Editing an antibody against an excisionase-family DNA binding domain

The target is the DNA binding domain of an excisionase-family protein from Alkaliphilus.

Target sequence: MEPAALLLLNEVMKEIKEVKRGLVEILERPIDVQVASDDEGVFTSKEAAAYLGIGLNSFYELCNRKDFPSFKVGTKIIVPKRKLKDWIEKQTKKERSK

Starting antibody Fv, numbered sequentially along each chain: VH: QVQLVQSGAEVKKPGASVKVSCKASGYSFLLSNIHWVRQAPGQGLEWMGYINPLLGVTEYNQKFKDRVTMTRDTSTSTVYMELSSLRSEDTAVYYCARSYVQVLAIRYWGQGTLVTVSS VL: DVVMTQSPLSLPVTLGQPASISCRSSQSLLDSDGDTQLHWFQQRPGQSPRRLIYKLSNRSSGVPDRFSGSGSGTDFTLKISRVEAEDVGVYYCSQQSLDSSTFGGGTKVEIK

Backbone model:
């Protein structure tokens, strides 16, 4: 791939990310721009905490809940992206049914 | 439109507690962090903390952590901020403010609640 | 703790002239996503604050293009290209993170 084409691709990807961020601000909800393997990946602890909108220490306390989909891999905690999104949907439905 | 509606003004004596409510409109309540920010007369804005209503998780400014408690009632889309052991320097307008969990930046503000602490 | 320092504390301006407000943070506000978590709020007399600029340079909806934010690292600037009467008020910079938020001391803009 030519160097000029790589630079253009990088600029396009940057523009797409900025549009997504702007849409989240306007729509006030998560925008899921489909990336082929996104739902099959994992969040790190920091990424999962940010996705939930909570601090890292509060995230670690959340990991002690039996229903929360965190897993230890060595000394690190990971959260499967699909499982976290499903868990949030379940918590949202539970809170709305009260 | 998105609104945050706060409870009315309060007058308290030193040593008492105050509990201010903030009702958020719309389904985005559970996708938001609700912040509390106070402003003493003629002074600037001072962040007190936030609550994540979905999870009930809080983060407090260390200055207030021993005296502030934030709670929520998801059935009424309402958050509460309780400040205990009130002093005259706690006299301020108390604002609730909302940010979406994935954006972080505060976007919407309540109308403010004046709390006056006098002997 | 992140300390936010604004200058000047008071900024008398002539209508139609530019105004510039400085903000400095005690540490970098760049997050891991490449966003700078520096925001600007305006509080008109007798009103609640409103957001003007988020993430360094993005104007909120309904904010006139005479407002612009810039900066890098720990030094930030809010500019008003041509001050109008409705711009009177106090302007606050703020850092906001999942662990804490901090406001600057404010800059009072007045028409002289």
């Amino acid at each position: 791939m030519e160097p000029a084409a790589l630079l253009l691709l990088n600029e396009v990807m940057k523009e797409i990310k900025e549009v997504k961020r702007g849409l989240v601000e306007i729509l006030e909800r998560p925008i899921d721009v489909q990336v082929a393997s996104d739902d099959e990946g994992v969040f790190t602890s920091k990424e999962a905490a940010a996705y939930l909108g909570i601090g890292l220490n509060s995230f670690y306390e959340l990991c002690n809940r039996k229903d929360f989909p965190s897993f230890k891999v060595g000394t690190k905690i990971i959260v499967p992206k699909r499982k976290l999104k499903d868990w949030i949907e379940k918590q949202t439905k539970k809170e709305r049914s009260k | 439109q998105v609104q945050l509606v706060q409870s009315g003004a309060e007058v308290k004596k030193p040593g008492a507690s105050v509990k201010v409510s903030c009702k958020a409109s719309g389904y985005s309540f559970l996708l938001s962090n609700i912040h509390w920010v106070r402003q003493a007369p003629g002074q600037g804005l001072e962040w007190m903390g936030y609550i994540n209503p979905l999870l009930g998780v809080t983060e407090y400014n260390q200055k207030f952590k021993d005296r502030v408690t934030m709670t929520r009632d998801t059935s009424t889309s309402t958050v509460y901020m309780e400040l205990s052991s009130l002093r005259s320097e706690d006299t301020a307008v108390y604002y609730c403010a909302r940010s979406y969990v994935q954006v972080l930046a505060i976007r919407y503000w309540g109308q403010g609640t004046l709390v006056t602490v006098s002997s | 703790d992140v300390v936010m320092t604004q200058s000047p504390l008071s900024l008398p301006v002539t209508l139609g002239q530019p105004a510039s407000i400085s903000c400095r943070s005690s540490q970098s506000l760049l997050d891991s996503d490449g966003d700078t978590q520096l925001h600007w709020f305006q509080q008109r007399p007798g009103q609640s604050p409103r957001r003007l600029i988020y993430k360094l340079s993005n104007r909120s909806s309904g904010v006139p293009d005479r407002f612009s934010g810039s900066g890098s690292g720990t030094d930030f600037t809010l500019k008003i290209s041509r001050v109008e009467a409705e711009d009177v008020g106090v302007y606050y910079c703020s850092q906001q993170s999942l662990d804490s938020s901090t406001f600057g001391g404010g800059t009072k803009v007045e028409i002289k």

All structures and outcomes here come from computer prediction rather than measurement, and real binding may differ.

1. Q: Is the heavy-chain S32N variant a poorer binder than the reference, initially the starting design? A: No, it is predicted to be about equivalent. Neither serine nor asparagine at this CDR-H1 position holds a steady target contact. Elsewhere, new packing accompanies lost polar contacts, including heavy-chain Arg98's salt bridge to target Glu28. The reference stays.

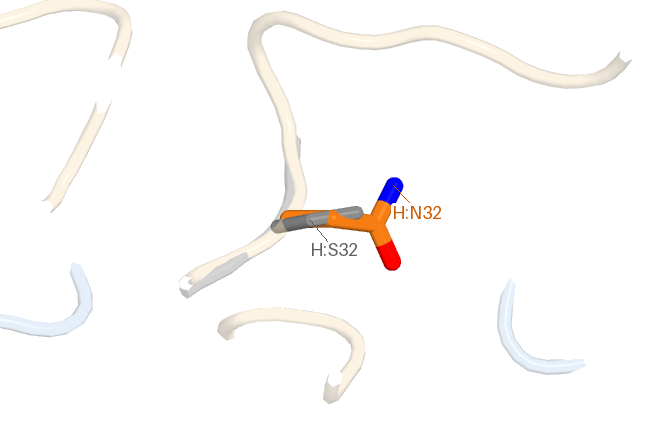
Heavy-chain S32N, old side chain gray and new orange, with no target residue (otherwise blue) close enough to draw. Here and below, any dashes link polar atoms that lie close in one sampled model; the discussion ignores those that don't recur across predictions.

2. Q: How does heavy-chain E59D with V103K look? A: Poor; predicted binding deteriorates. In CDR-H2, the shorter aspartate loses Glu59's hydrogen bond to target Ser58. In CDR-H3, Val103 packs against target Glu25, whereas lysine only grazes target Arg29, a like charge. The antibody also shifts position, and either edit could be responsible.

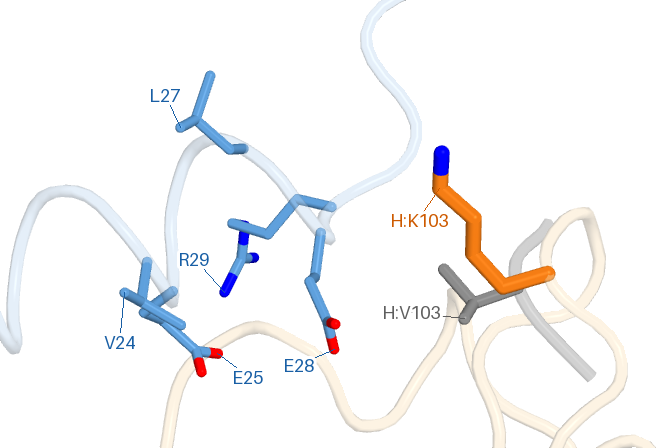
Heavy-chain V103K with target Glu25, Glu28 and Arg29.

3. Q: What happens if heavy-chain L30T and N33Q go in? A: Predicted binding falls sharply, and no reliable complex emerges. In the reference's CDR-H1, Leu30 rests on target Thr92 and Glu95, and Asn33 hydrogen-bonds to the backbone of target Gly53. Threonine may reach too little or glutamine too far; the pair cannot tell us which.

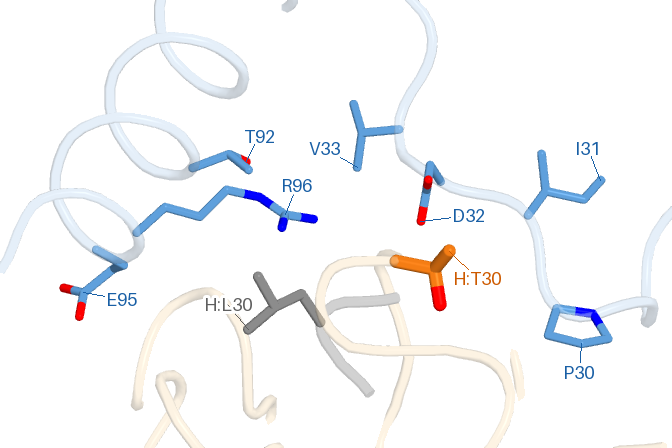
Heavy-chain L30T with target Pro30, Thr92 and Glu95.

4. Q: Does heavy-chain V101L make a poorer binder? A: Yes, it is predicted to be poorer. Val101 in CDR-H3 lies against target Gly53, and leucine reaches target Leu52 as well. However, heavy-chain Arg98 loses its salt bridge and Arg107 a backbone hydrogen bond. The extra bulk may disturb the loop.

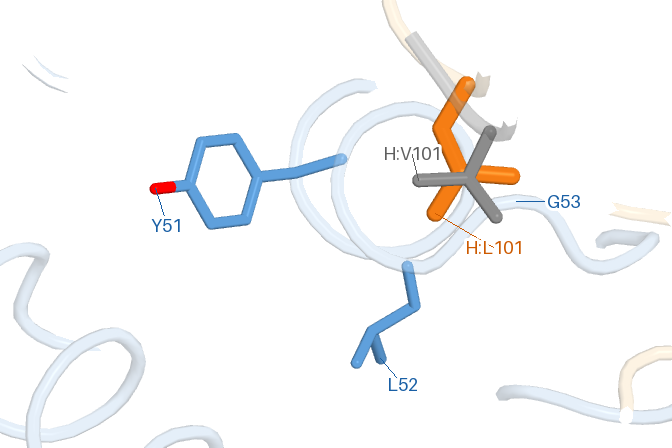
Heavy-chain V101L with target Tyr51, Leu52 and Gly53.

5. Q: How does light-chain L98D look for binding? A: Very poor; predicted binding collapses, leaving no dependable pose. Leu98 in CDR-L3 covers target Ala50, Gly53 and Ile54. That nonpolar patch offers a carboxylate little in return for shedding water, which probably explains the loss.

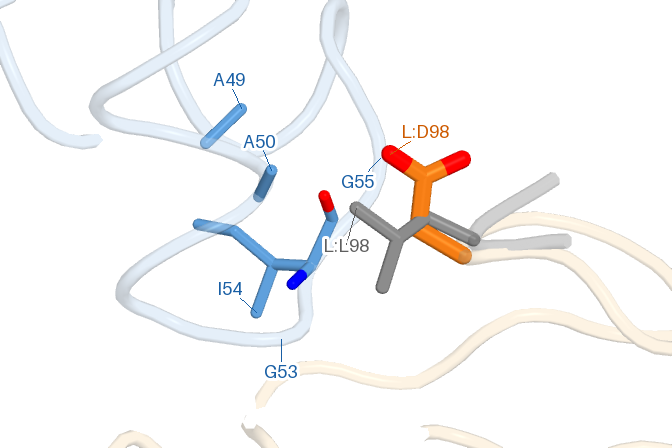
Light-chain L98D with target Ala50, Gly53 and Ile54.

6. Q: Suppose heavy-chain N52Q and Y100M are introduced. What follows? A: Expected binding drops steeply, and the antibody cannot be placed with confidence. Asn52 in CDR-H2 hydrogen-bonds to the backbone of target Leu52 and touches target Ile54, while Tyr100 in CDR-H3 leans on target Glu28. A longer amide could spoil that bond, or the missing ring could matter.

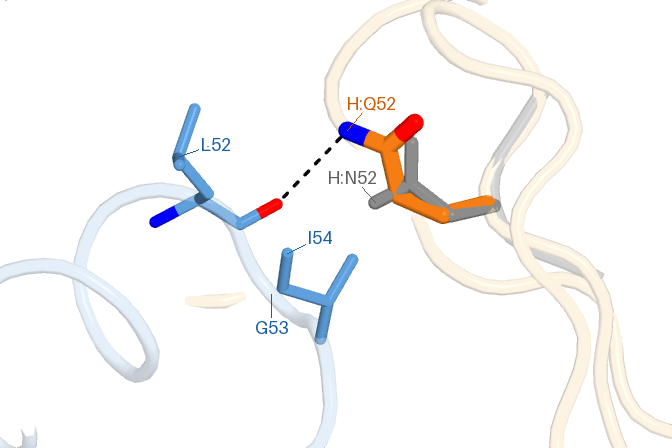
Heavy-chain N52Q with target Leu52, Gly53 and Ile54.

7. Q: Is the variant with heavy-chain L54F and Y100D a poorer binder? A: Yes, far poorer in the prediction, with no settled pose. Leu54 in CDR-H2 fits against target Gln91 and Glu95, where a ring may be awkward. Aspartate at 100 would bring negative charge toward target Glu28. This variant cannot separate the two effects.

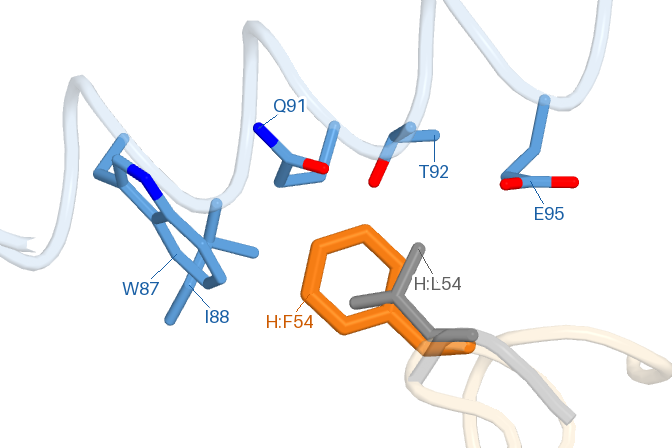
Heavy-chain L54F, overlaid on the earlier design's pose, with target Trp87, Gln91 and Glu95.

8. Q: How does heavy-chain L55K with light-chain D99S look? A: Very poor; modelled binding plunges, and the docking is uncertain. Heavy-chain Leu55 in CDR-H2 nestles against target Ile54 and Trp87, a greasy site ill suited to lysine. Light-chain Asp99 in CDR-L3 merely brushes target Gly55 and Leu56. That makes lysine the likelier cause, though neither edit is isolated.

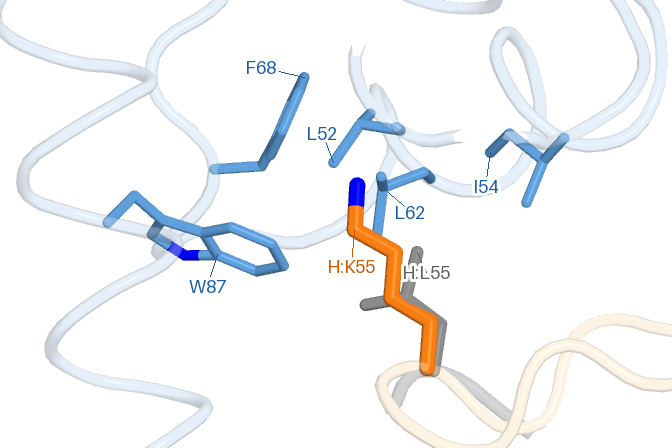
Heavy-chain L55K, overlaid on the earlier design's pose, with target Leu52, Ile54 and Trp87.

9. Q: What happens with heavy-chain L54F alone? A: Predicted binding decreases greatly, again without a trustworthy complex. This edit therefore does heavy damage even without Y100D. Leucine's fit against target Gln91 and Glu95, on the face of a helix, seems to depend on shape as well as hydrophobicity.

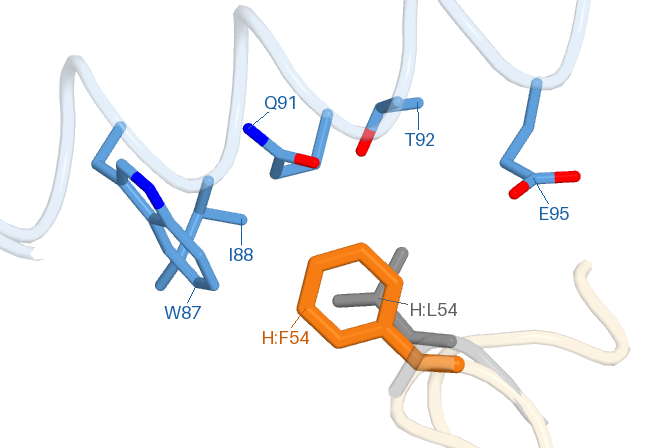
Heavy-chain L54F with target Trp87, Gln91 and Glu95.

10. Q: Do heavy-chain T58N and V101F give a poorer binder? A: Yes, a poorer one is predicted. Position 58 in CDR-H2 only skims target Ser58 with either side chain. Phe101 extends valine's contact with target Gly53 to target Leu52, while heavy-chain Arg98 and Arg107 lose polar contacts. This resembles V101L, although T58N could contribute.

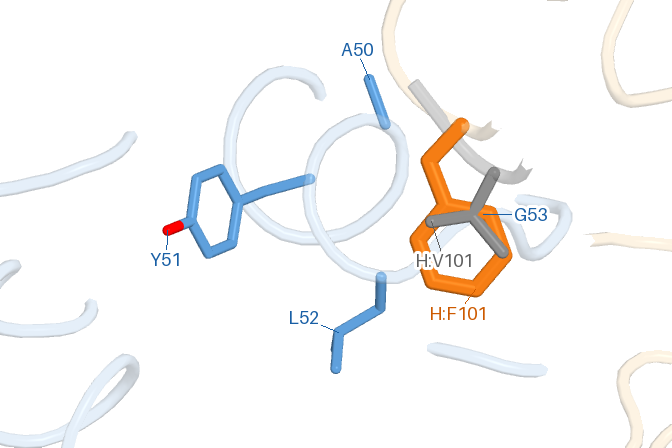
Heavy-chain V101F with target Tyr51, Leu52 and Gly53.

11. Q: How does heavy-chain L54T with R98D look? A: Very poor; computed binding is much weaker, with no convincing pose. Threonine offers less surface than leucine to target Gln91 and Glu95. R98D in CDR-H3 replaces the salt-bridge partner of target Glu28 with a like charge. Either could be costly.

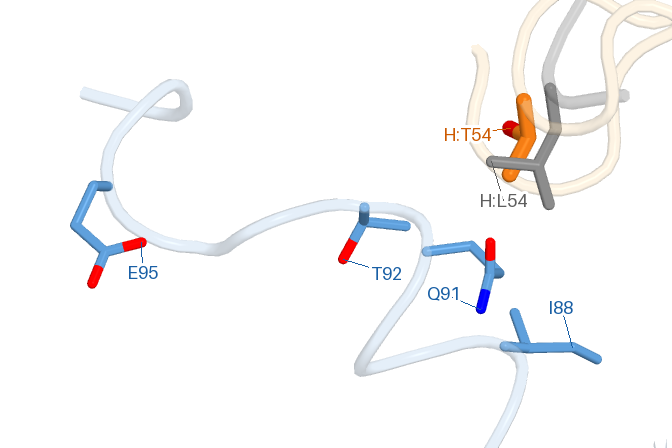
Heavy-chain L54T with target Gln91, Thr92 and Glu95.

12. Q: If heavy-chain V101F goes in by itself, what happens? A: Predicted binding decreases, so T58N is not needed for a loss. Phenylalanine again touches target Leu52 and Gly53, and heavy-chain Arg98 again parts from target Glu28. Both larger residues tried here add contact yet fare worse, suggesting that valine's compactness matters.

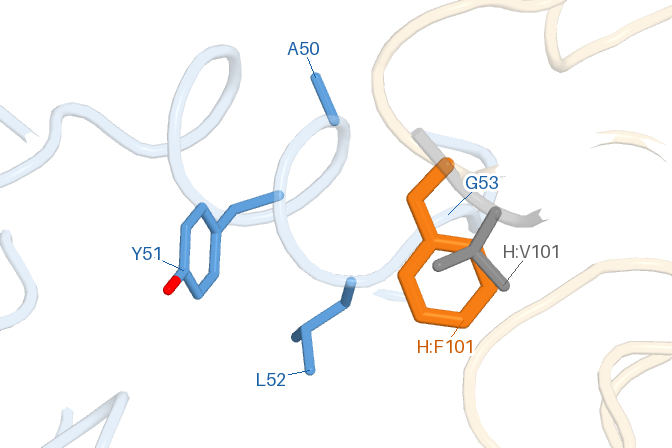
Heavy-chain V101F with target Ala50, Tyr51, Leu52 and Gly53.

13. Q: Is the variant with heavy-chain V57I and S99N a poorer binder? A: No, it is predicted to be better. Ile57 in CDR-H2 keeps valine's contacts with target Ile54 and Ser58, perhaps filling the space more fully. Position 99 in CDR-H3 has no steady contact before or after. Light-chain Lys55 also replaces light-chain Arg51 in pairing with target Glu25. Neither edit can claim the gain alone, and both enter the new reference.

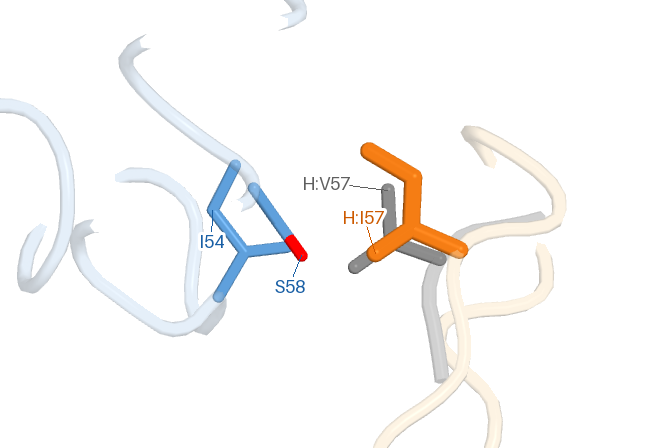
Heavy-chain V57I with target Ile54 and Ser58.

14. Q: How does heavy-chain G56N look for binding? A: Promising: predicted binding improves. Neither residue at this CDR-H2 position steadily touches the target, so the effect is probably indirect. Neighboring Leu55 now also packs against target Leu52, and light-chain Arg51 gains a salt bridge to target Glu28. Asparagine suits many turns and may steady this loop. This variant becomes the reference.

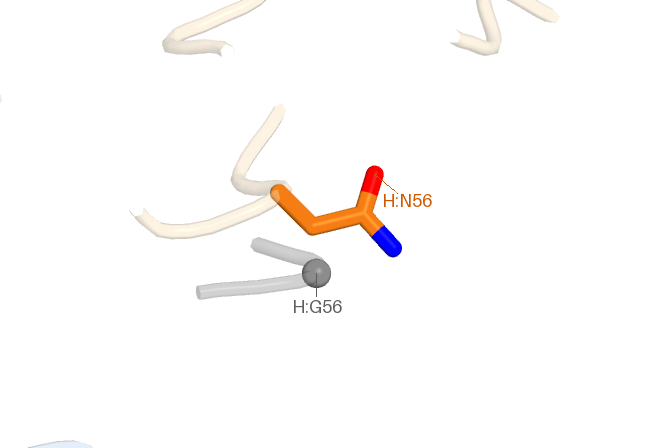
Heavy-chain G56N, with no target residue near enough to show.

15. Q: What happens when light-chain L98F is introduced? A: Expected binding decreases. Phenylalanine meets the same target residues as leucine: Ala50, Gly53 and Ile54. The contacts do not explain the loss, though a rigid ring may fit less comfortably.

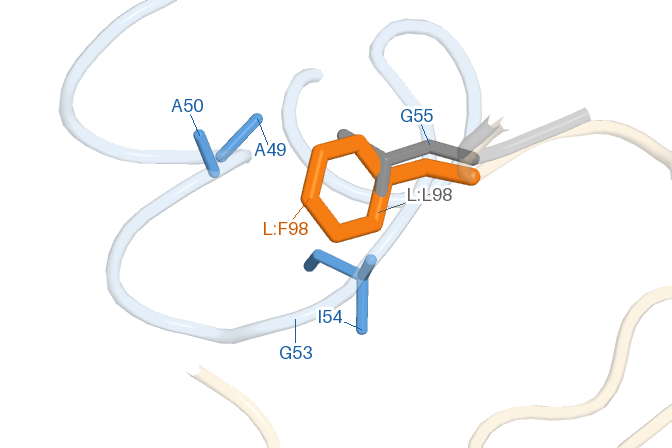
Light-chain L98F with target Ala50, Gly53 and Ile54.

16. Q: Do heavy-chain Y27E and L54Y make a poorer binder? A: Yes, far poorer by prediction, and the pose becomes unreliable. In the current reference, Tyr27 in CDR-H1 has no steady target contact, while Leu54 sits against target Gln91 and Thr92. The earlier L54F result casts suspicion on the new ring, but Y27E is not cleared.

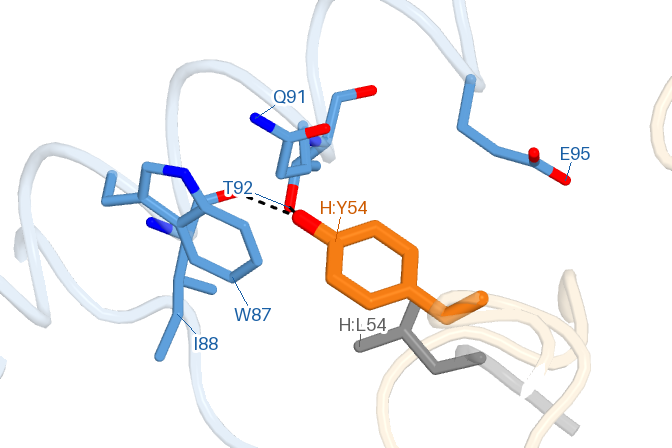
Heavy-chain L54Y with target Trp87, Gln91 and Thr92.

17. Q: How does heavy-chain Y100S look? A: Very poor; predicted binding deteriorates sharply. Tyr100 now lies against target Arg29, whereas serine touches target Glu28 instead. Nearby heavy-chain Gln102 loses its packing on target Tyr51, and a new salt bridge from heavy-chain Arg107 to target Glu25 does not compensate. The ring may both supply surface and brace CDR-H3.

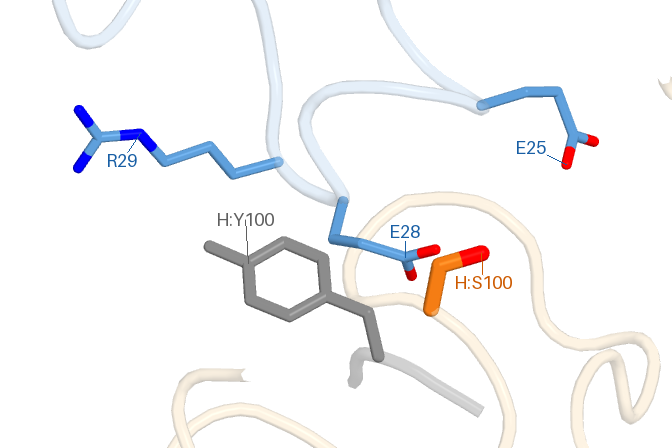
Heavy-chain Y100S with target Glu25, Glu28 and Arg29.

18. Q: Suppose heavy-chain L30T and I57V go in together. What happens? A: Modelled binding decreases greatly. Thr30 touches target Pro30 in place of leucine's partners, target Thr92 and Glu95. Val57 keeps target Ile54 but loses target Ser58. Both edits shrink a packing side chain, and their shares of the loss are unknown.

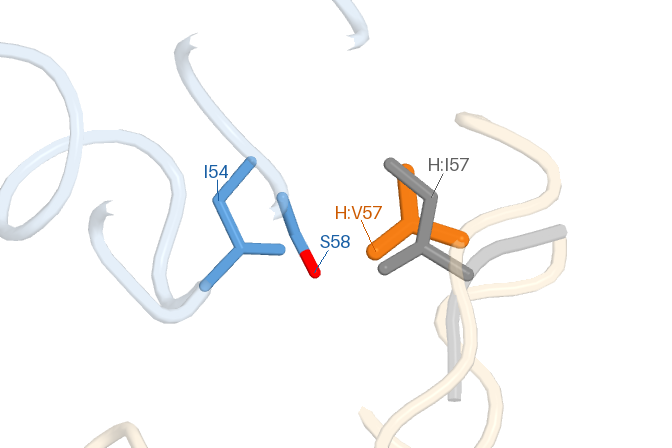
Heavy-chain I57V with target Ile54 and Ser58.

The best design overall is variant 14, carrying heavy-chain G56N, V57I and S99N. It is predicted to bind far better than the start, with moderate confidence in its modelled interface.

Final sequence: VH: QVQLVQSGAEVKKPGASVKVSCKASGYSFLLSNIHWVRQAPGQGLEWMGYINPLLNITEYNQKFKDRVTMTRDTSTSTVYMELSSLRSEDTAVYYCARNYVQVLAIRYWGQGTLVTVSS VL: DVVMTQSPLSLPVTLGQPASISCRSSQSLLDSDGDTQLHWFQQRPGQSPRRLIYKLSNRSSGVPDRFSGSGSGTDFTLKISRVEAEDVGVYYCSQQSLDSSTFGGGTKVEIK

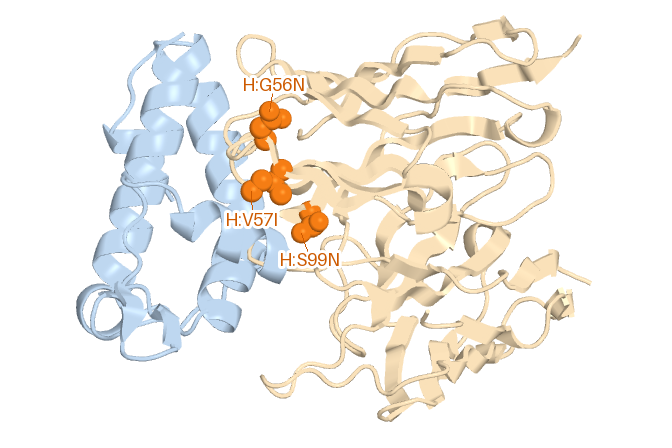
The whole final complex, target pale blue and binder pale orange, with side chains that differ from the start as orange spheres.

So what does this target want? The predictions favor well-fitted aliphatic side chains around target Ala50 to Ile54: light-chain Leu98 and heavy-chain Leu55, Ile57 and a compact Val101. Short amides, heavy-chain Asn33 and Asn52, bond to the backbone there. Along the target helix bearing Gln91, Thr92 and Glu95, the favored design keeps heavy-chain Leu30 and Leu54, with framework Thr74 hydrogen-bonding to Glu95.

The predictions also favor heavy-chain Tyr100 beside target Arg29, and the best design meets target Glu28 with positive charge from heavy-chain Arg107 and light-chain Arg51. Asparagine is favored at heavy-chain 56 despite making no steady contact; Ile57 and Asn99 are supported as a pair.

The same predictions argue against rings at heavy-chain 54 or light-chain 98, extra bulk at heavy-chain 101, a small residue at heavy-chain 100, and charge on the nonpolar patch. Combined edits give more tentative warnings against shortening heavy-chain Leu30 or lengthening Asn33 and Asn52.